Engineer: What is the target, and where is its site?

Analyst: It is a GIY-YIG nuclease family protein from a Betaproteobacteria bacterium, possibly just one domain of it. The site spans the face of a helix, a neighboring strand and nearby loops. All structures and binding outcomes here are computed, not measured.

Engineer: The target sequence is: MAHLSTRALAARARAAKRWYVYLILCRRGAIYTGIARNVAVRYAQHVAGTGARYTHANPPSCLLVKFACLNQSEASRMEAAIKRLAASDKRKLVDKTGATVRKLLFG

The starting design, a 78-residue minibinder, is: MNKKVEMFERFIKNASDEELLNFQQFFAKEMGFIADKGISASRIRQFIKVLKEFDEELYEEMAIGYVEKYPKIVLRNQ

Predicted starting complex, target first:
Amino acid sequence: MAHLSTRALAARARAAKRWYVYLILCRRGAIYTGIARNVAVRYAQHVAGTGARYTHANPPSCLLVKFACLNQSEASRMEAAIKRLAASDKRKLVDKTGATVRKLLFG
Amino acid sequence: MNKKVEMFERFIKNASDEELLNFQQFFAKEMGFIADKGISASRIRQFIKVLKEFDEELYEEMAIGYVEKYPKIVLRNQ
């Protein structure tokens, strides 16, 4: 196991607190949806080519948005619901709050 | 703003592609994952923007850590 600095350990402790669902804009305009405890670190994995098969083949252009979730189960439900949306509808989520998105998805 | 974060930001503005890759490798090592060495400079710069925007505390800690570990690289890019 690699040694971690105090700063890196603090960062990992912060990353363990919450689940998020997030949207990434990829090459050619596709939107990748995922969940993570630390979205910035997960995005870094996508950039590094070790995040997902899709984002390895279609590198990320930017992180569009993240939404805090109560737990992993809610994040998974939101992820699945968002993945069913057309690309244009996914783009409409970028400027909304998590509360608004939950209303739109689950009603 | 921390002086080392200011130094880091000047470094990023002036850094070569190889120096940006060095930062990406440093970040990956600190976070415990492996980074492909073929990642473009533009994607690394976009990642740094994402990091700062979405986790500023982690951004600052990594900036400070990088300056402390690679002071010569950082200083020549001021």

The first round changes the binder's glutamate 57 to lysine and leucine 58 to isoleucine. What happens?

Analyst: Both sit in helix 4. The starting design has no reliable placement on the target, so their contacts are unknown. The variant is a poorer predicted binder. It cannot be placed either, leaving no structural account of the charge reversal or the added beta branch.

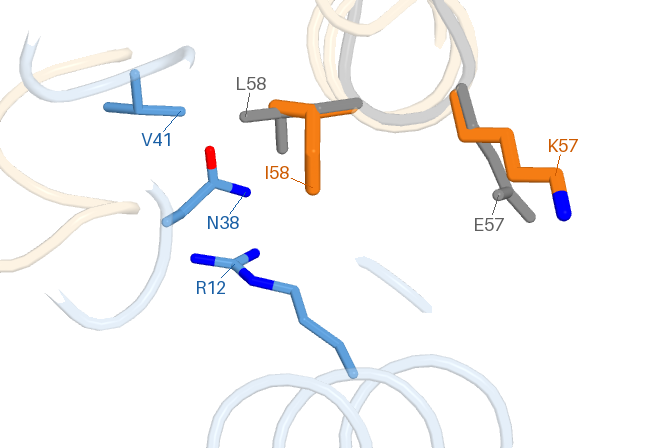
Leucine 58 to isoleucine and glutamate 57 to lysine, with the old binder overlaid on the new pose, old side chains gray, new ones orange, and target Arg12, Asn38 and Val41 blue. Each close-up shows one of several predicted models, with close polar atoms joined by dashes; the text counts only contacts that most of the models share.

Engineer: Back on the starting design, what about isoleucine 39 to valine with phenylalanine 54 to glutamate?

Analyst: Ile39 is in a binder loop and Phe54 in helix 3, with no known partners. The predicted effect is negative. The loop residue shrinks and a ring gives way to a charge, but the docking stays uncertain.

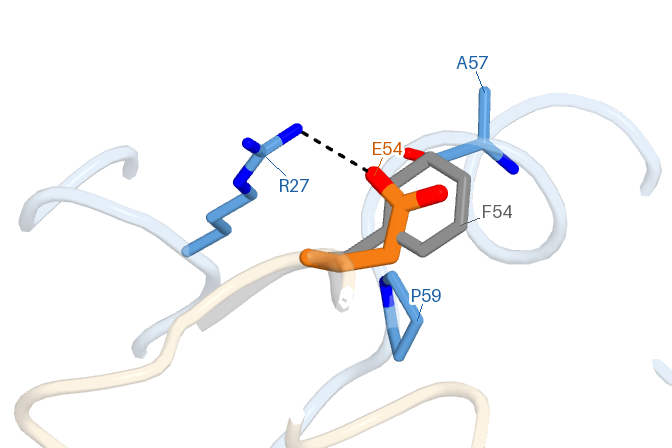
Phenylalanine 54 to glutamate, with the old binder overlaid on the new pose near target Arg27, Ala57 and Pro59.

Engineer: And isoleucine 39 to valine with phenylalanine 54 to glutamine?

Analyst: This replaces the same residues, now with a neutral amide at 54. It is also disfavored by the calculation, with no dependable contacts to say why.

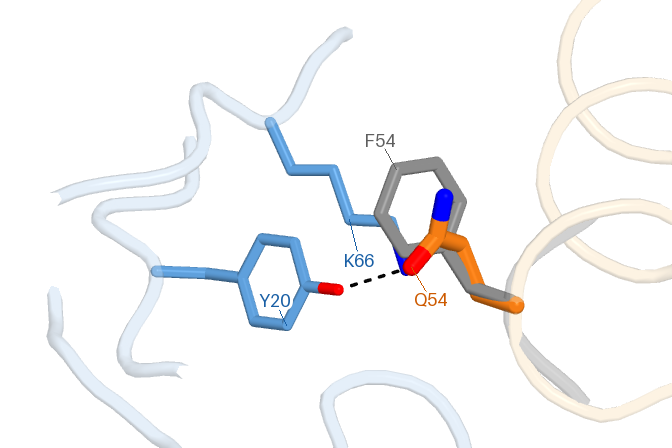
Phenylalanine 54 to glutamine, with the old binder overlaid on the new pose near target Tyr20 and Lys66.

Engineer: How do leucine 58 to glutamine and glutamate 61 to aspartate fare?

Analyst: Both are in the binder's helix 4. Predicted affinity is lower, and no clear interface forms. Aspartate suits helices less than glutamate does, which might contribute.

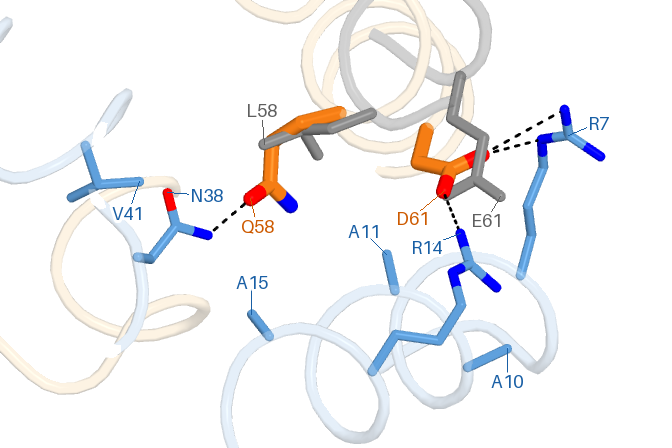
Glutamate 61 to aspartate and leucine 58 to glutamine, with target residues including Arg7, Arg14, Asn38 and Val41.

Engineer: What about methionine 31 to serine and arginine 43 to tyrosine?

Analyst: These lie in binder helices 2 and 3. The pair is predicted to be deleterious. With neither design convincingly docked, I cannot tie that to the shortened side chain or the lost charge.

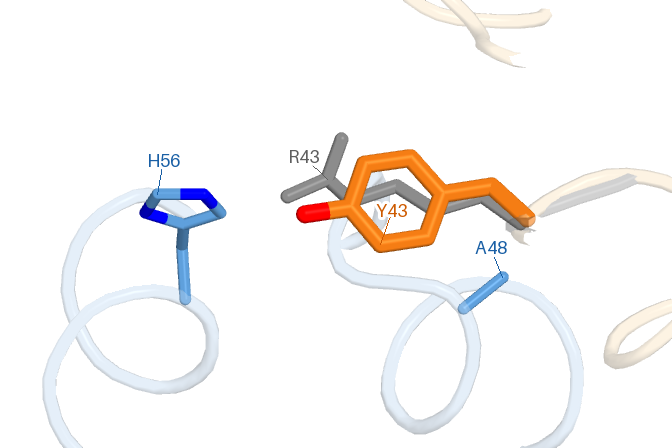
Arginine 43 to tyrosine, with the old binder overlaid on the new pose near target Ala48 and His56.

Engineer: Next are leucine 51 to glycine and glutamate 68 to aspartate.

Analyst: Leu51 belongs to binder helix 3 and Glu68 to helix 4. The result is a poorer predicted binder, still without a settled position. Both replacements tend to weaken helices, so the cost may lie in the fold.

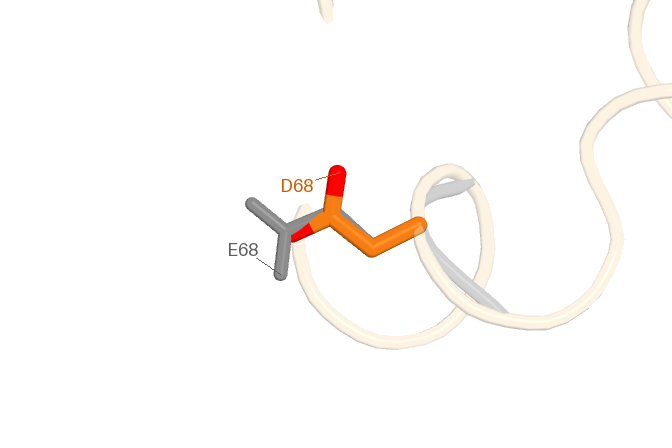
Glutamate 68 to aspartate, with the old binder overlaid on the new pose and no target residue close enough to draw.

Engineer: And methionine 31 to threonine with leucine 58 to phenylalanine?

Analyst: These replace hydrophobic residues in binder helices 2 and 4. The calculation disfavors the pair, and the placement is too doubtful to suggest a reason.

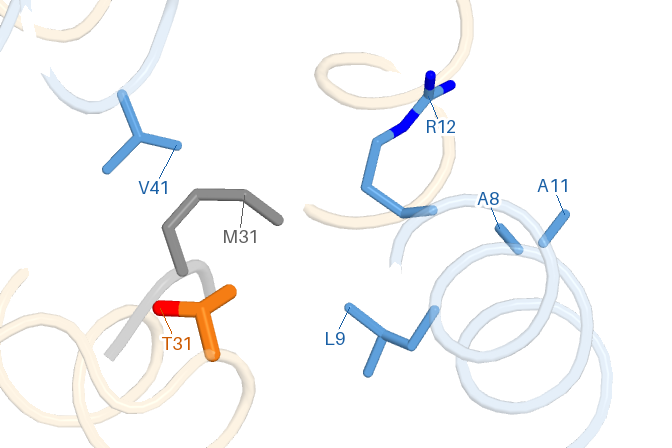
Methionine 31 to threonine, with target residues including Leu9, Arg12 and Val41.

Engineer: What comes of combining phenylalanine 54 to glutamate, glutamate 61 to aspartate and glutamate 68 to glutamine?

Analyst: That redistributes negative charge over binder helices 3 and 4. The predicted effect is negative, again with no trustworthy interface to interpret. The starting design remains the running best.

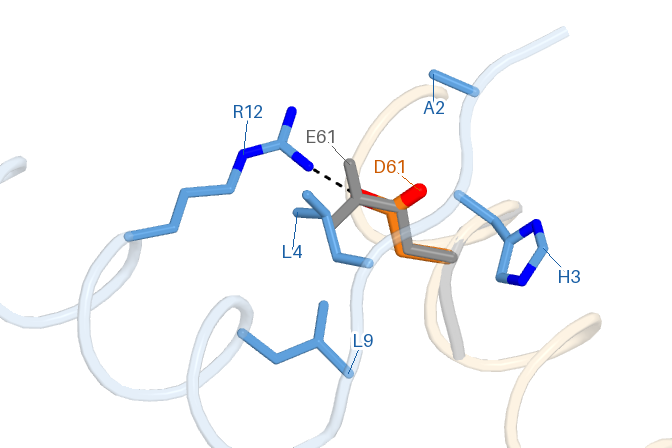
Glutamate 61 to aspartate, with the old binder overlaid on the new pose near target residues including His3, Leu4 and Arg12.

Engineer: What about lysine 3 to isoleucine and serine 40 to alanine?

Analyst: Lys3 is in binder helix 1 and Ser40 in the loop before helix 3, their contacts likewise unknown. This variant is a far better predicted binder and becomes the running best. It now takes a definite position on the target, yet neither new residue touches it consistently, so direct contacts do not explain the gain. The more hydrophobic side chains may stabilize a suitable binder shape, though their effects cannot be separated.

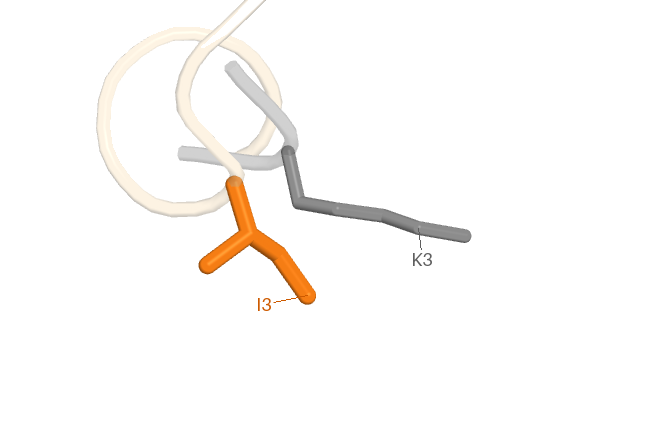
Lysine 3 to isoleucine, with no target residue close enough to draw.

Engineer: With those carried forward, the next round makes arginine 43 to tyrosine and phenylalanine 54 to glutamate. What do the old residues touch?

Analyst: Both are in helix 3. Binder Arg43 rests on target Pro59, close to the like charge of target Arg27. Binder Phe54 lies against target Leu63 and Lys66, with a backbone hydrogen bond to that lysine. Predicted affinity is far higher with the mutations, and both are kept.

Binder Tyr43 covers target Pro59 and Pro60. Binder Glu54 contacts target Ala40, Leu63 and Lys66, forming a salt bridge with the lysine. Elsewhere, binder Ile39 trades target Ala48 for Pro59, and binder Gln46 loses a hydrogen bond to the backbone of target Ser61. The pair probably suits this positively charged surface better. Each mutation also appears in disfavored rounds on the starting design, so their value may depend on a binder that already docks.

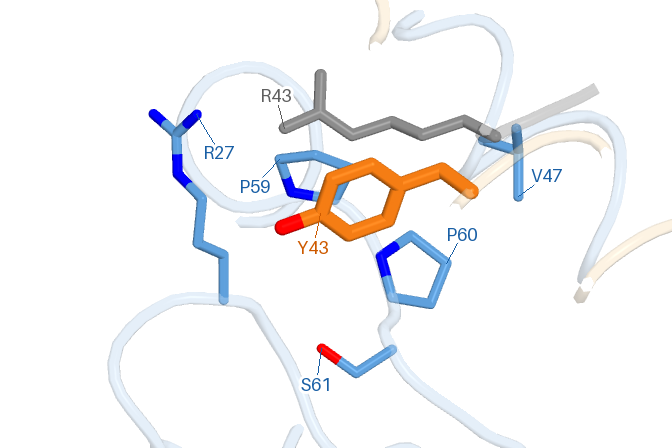
Arginine 43 to tyrosine, with target Arg27, Val47, Pro59, Pro60 and Ser61.

Engineer: How about glutamine 24 to phenylalanine, isoleucine 34 to proline and lysine 72 to glutamate?

Analyst: Binder Gln24, in helix 2, only grazes target Val47 and Ala48. Loop residue Ile34 has a backbone hydrogen bond to target Thr50, and Lys72 in helix 5 has no lasting contact. The set is predicted to be beneficial, and all three join the running best.

Phe24 lies across target Ala44, Val47 and Ala48. Pro34 loses the hydrogen bond and just brushes target Ala48 and Thr50, while Glu72 stays off the interface. Binder Ile39 lets go of target Pro59, and binder Phe47 of target Val47. A ring covering small hydrophobic side chains is a plausible source of the gain, but no variant isolates it.

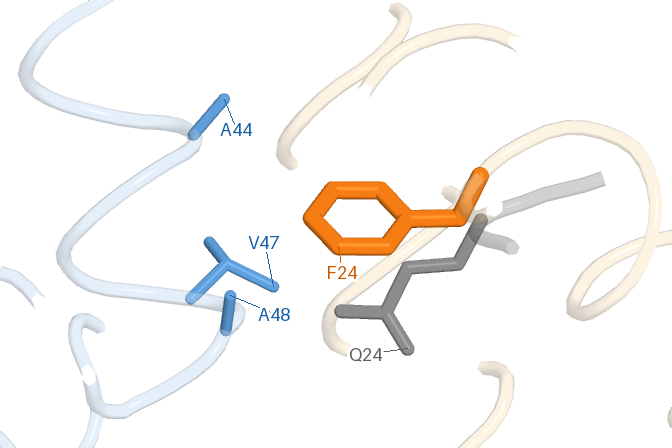
Glutamine 24 to phenylalanine, with target Ala44, Val47 and Ala48.

Engineer: From there, what do tyrosine 43 to isoleucine and leucine 51 to tryptophan do?

Analyst: Binder Tyr43 sits on target Pro59 and Pro60, and Leu51 has only glancing contact with target Ala40. The calculation strongly disfavors the pair, so it is dropped. Ile43 meets target Val47 instead of the prolines, Trp51 still hardly reaches target Ala40, and binder Pro34 gains a backbone hydrogen bond to target Thr50. Isoleucine may be too short to reach the proline loop, or tryptophan may crowd the binder's own fold.

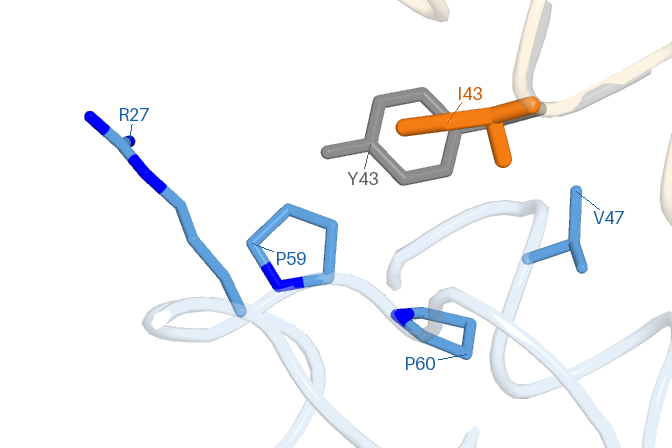
Tyrosine 43 to isoleucine, with target Arg27, Val47, Pro59 and Pro60.

Engineer: And lysine 37 to glutamate with tyrosine 43 to arginine?

Analyst: Lys37, in a binder loop, has no regular partner, while Tyr43 has those proline contacts. The pair is predicted to be about neutral, and the running best stands.

Glu37 also stays free of the target. Arg43 is again near target Arg27, but contacts Pro59 and hydrogen bonds to the backbone of Pro60. Binder Pro34 gains a backbone hydrogen bond to target Thr50, and binder Ala35 meets target Ala48. Reaching the proline loop may therefore matter more than having a ring. It also hints that Glu54 supplies much of the earlier joint gain, though the other mutations cloud that comparison.

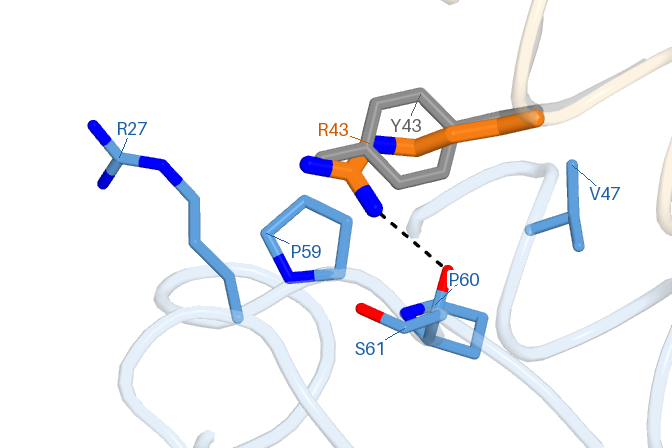
Tyrosine 43 to arginine, with target Arg27, Val47, Pro59, Pro60 and Ser61.

Engineer: What about glutamate 30 to tyrosine and phenylalanine 47 to tryptophan?

Analyst: Binder Glu30, in helix 2, skims target Thr6 and Arg7. Binder Phe47, in helix 3, presses against the target's Tyr43 and Ala44. Predicted affinity is essentially unchanged, and neither mutation is kept. Tyr30 makes no stable contact. Trp47 keeps the old ring's partners and adds a hydrogen bond to the backbone of target Ala40. There seems to be room for a larger aromatic, although opposing effects could be cancelling.

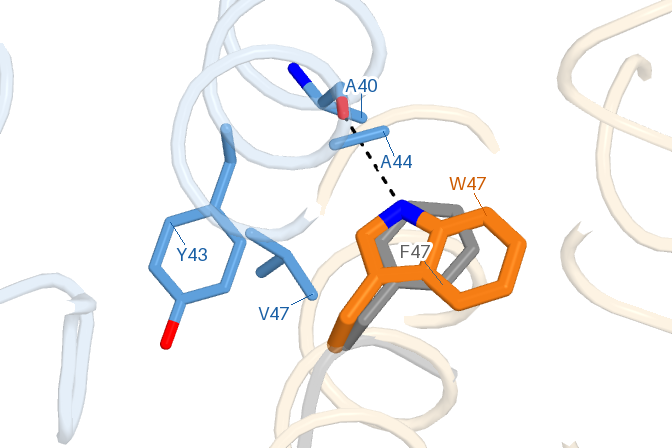
Phenylalanine 47 to tryptophan, with target Ala40, Tyr43, Ala44 and Val47.

Engineer: Next are methionine 31 to glutamate and glutamate 54 to histidine.

Analyst: Binder Met31 leans on target Val41, and Glu54 contacts target Leu63 while pairing with Lys66. The predicted effect is strongly negative, and the variant is discarded. It no longer docks reliably. Likely causes are a charge placed against valine and the loss of the lysine's acidic partner, in unknown proportion.

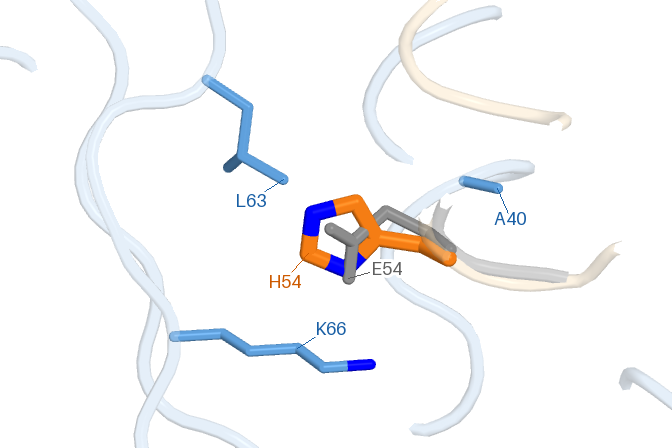
Glutamate 54 to histidine, with the variant overlaid on the earlier pose near target Ala40, Leu63 and Lys66.

Engineer: How do phenylalanine 24 to histidine, glutamate 54 to histidine and glutamate 57 to aspartate fare?

Analyst: Binder Phe24 covers target Ala44, Val47 and Ala48, Glu54 makes the salt bridge, and Glu57 has no persistent contact. This is a much poorer predicted binder and is not kept. Its placement is uncertain. Histidine is more polar than phenylalanine and lacks glutamate's negative charge, so it may serve neither role. Both His54 variants fare badly, but each carries other mutations.

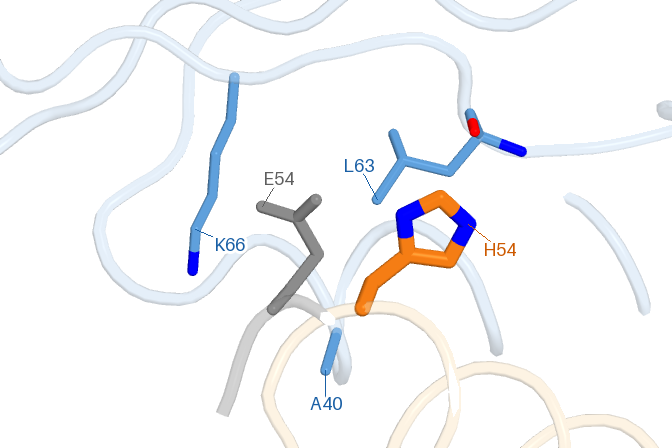
Glutamate 54 to histidine, with target Ala40, Leu63 and Lys66.

Engineer: And phenylalanine 27 to isoleucine with isoleucine 39 to methionine?

Analyst: Binder Phe27, in helix 2, rests on target Ala44, and Ile39 on target Val47. Predicted affinity is far lower, so the running best is unchanged. No dependable interface remains. Both replacements are hydrophobic, which suggests that shape also matters at one or both positions.

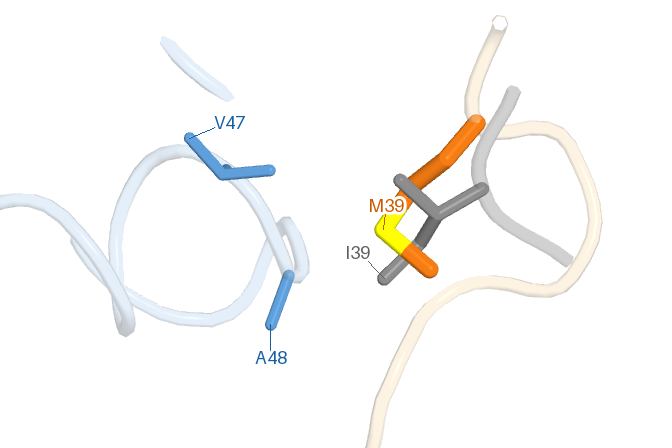
Isoleucine 39 to methionine, with target Val47 and Ala48.

Engineer: What about phenylalanine 24 to asparagine and phenylalanine 33 to methionine?

Analyst: Both binder rings contact target Ala44 and Ala48. Phe24 also reaches target Val47, and loop residue Phe33 reaches target Gln45. The pair is predicted to be highly deleterious and is dropped. The binder loses its defined position, perhaps because these exposed alanines need broad nonpolar cover. That fits glutamine, histidine and asparagine at 24 all appearing in poorer predicted binders.

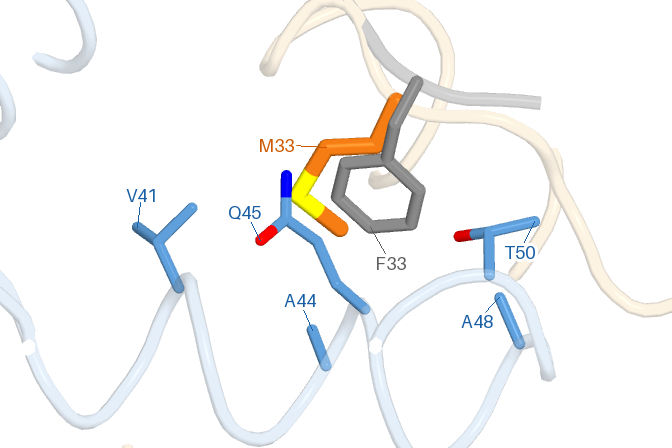
Phenylalanine 33 to methionine, with the variant overlaid on the earlier pose near target residues including Ala44, Gln45 and Ala48.

Engineer: What happens with methionine 31 to phenylalanine and glutamate 61 to histidine?

Analyst: Binder Met31 contacts target Val41, while Glu61 lightly touches target Leu4. The variant is strongly disfavored by the calculation and is set aside. Its contacts cannot be assigned. A rigid ring may not fit where flexible methionine does, though losing the acid at 61 could also matter.

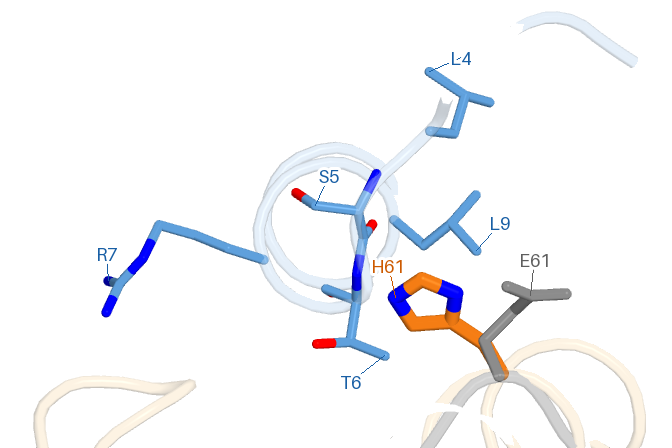
Glutamate 61 to histidine, with the variant overlaid on the earlier pose near target residues including Leu4, Thr6 and Arg7.

Engineer: Which design is best overall?

Analyst: It carries lysine 3 to isoleucine, glutamine 24 to phenylalanine, isoleucine 34 to proline, serine 40 to alanine, arginine 43 to tyrosine, phenylalanine 54 to glutamate and lysine 72 to glutamate. It is a far better predicted binder than the start, with a confidently modelled interface. Its sequence is: MNIKVEMFERFIKNASDEELLNFFQFFAKEMGFPADKGIAASYIRQFIKVLKEEDEELYEEMAIGYVEKYPEIVLRNQ

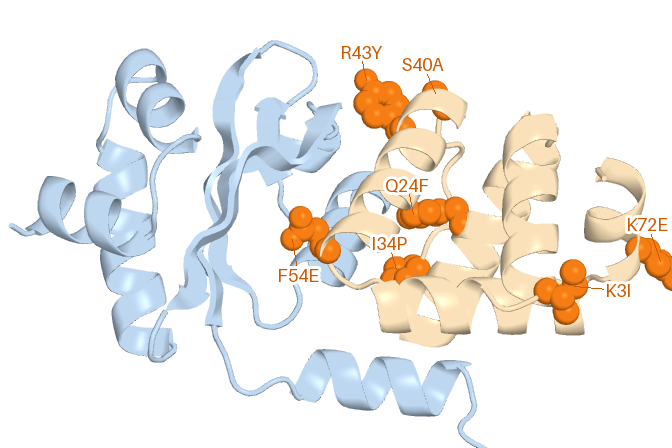
The whole final complex, with the target pale blue, the binder pale orange and side chains that differ from the start as orange spheres.

Engineer: So what does this target want from a binder?

Analyst: The predictions favor hydrophobic cover over the target helix from Val41 to Ala48. The binder supplies it with rings at 24, 27, 33 and 47, a flexible methionine at 31 and isoleucine at 39. Tryptophan appears tolerated at 47.

Beside that patch, they favor tyrosine or arginine at binder position 43 to reach target Pro59 and Pro60, and glutamate at 54 to pair with target Lys66. Binder Gln46 on target Cys62, binder Val50 on target Tyr43 and Leu63, and a hydrogen bond from binder Asp55 to target Asn38 complete the interface, though no round tests them. The binder's Ile3 and Ala40 are favored as a pair despite lying outside it.

The predictions argue against polar residues facing the hydrophobic patch, losing its aromatic cover, a short branched residue at 43 and histidine in place of Glu54. Even swaps between hydrophobic residues can be costly. Every round combines mutations, so each warning about a single position remains an inference.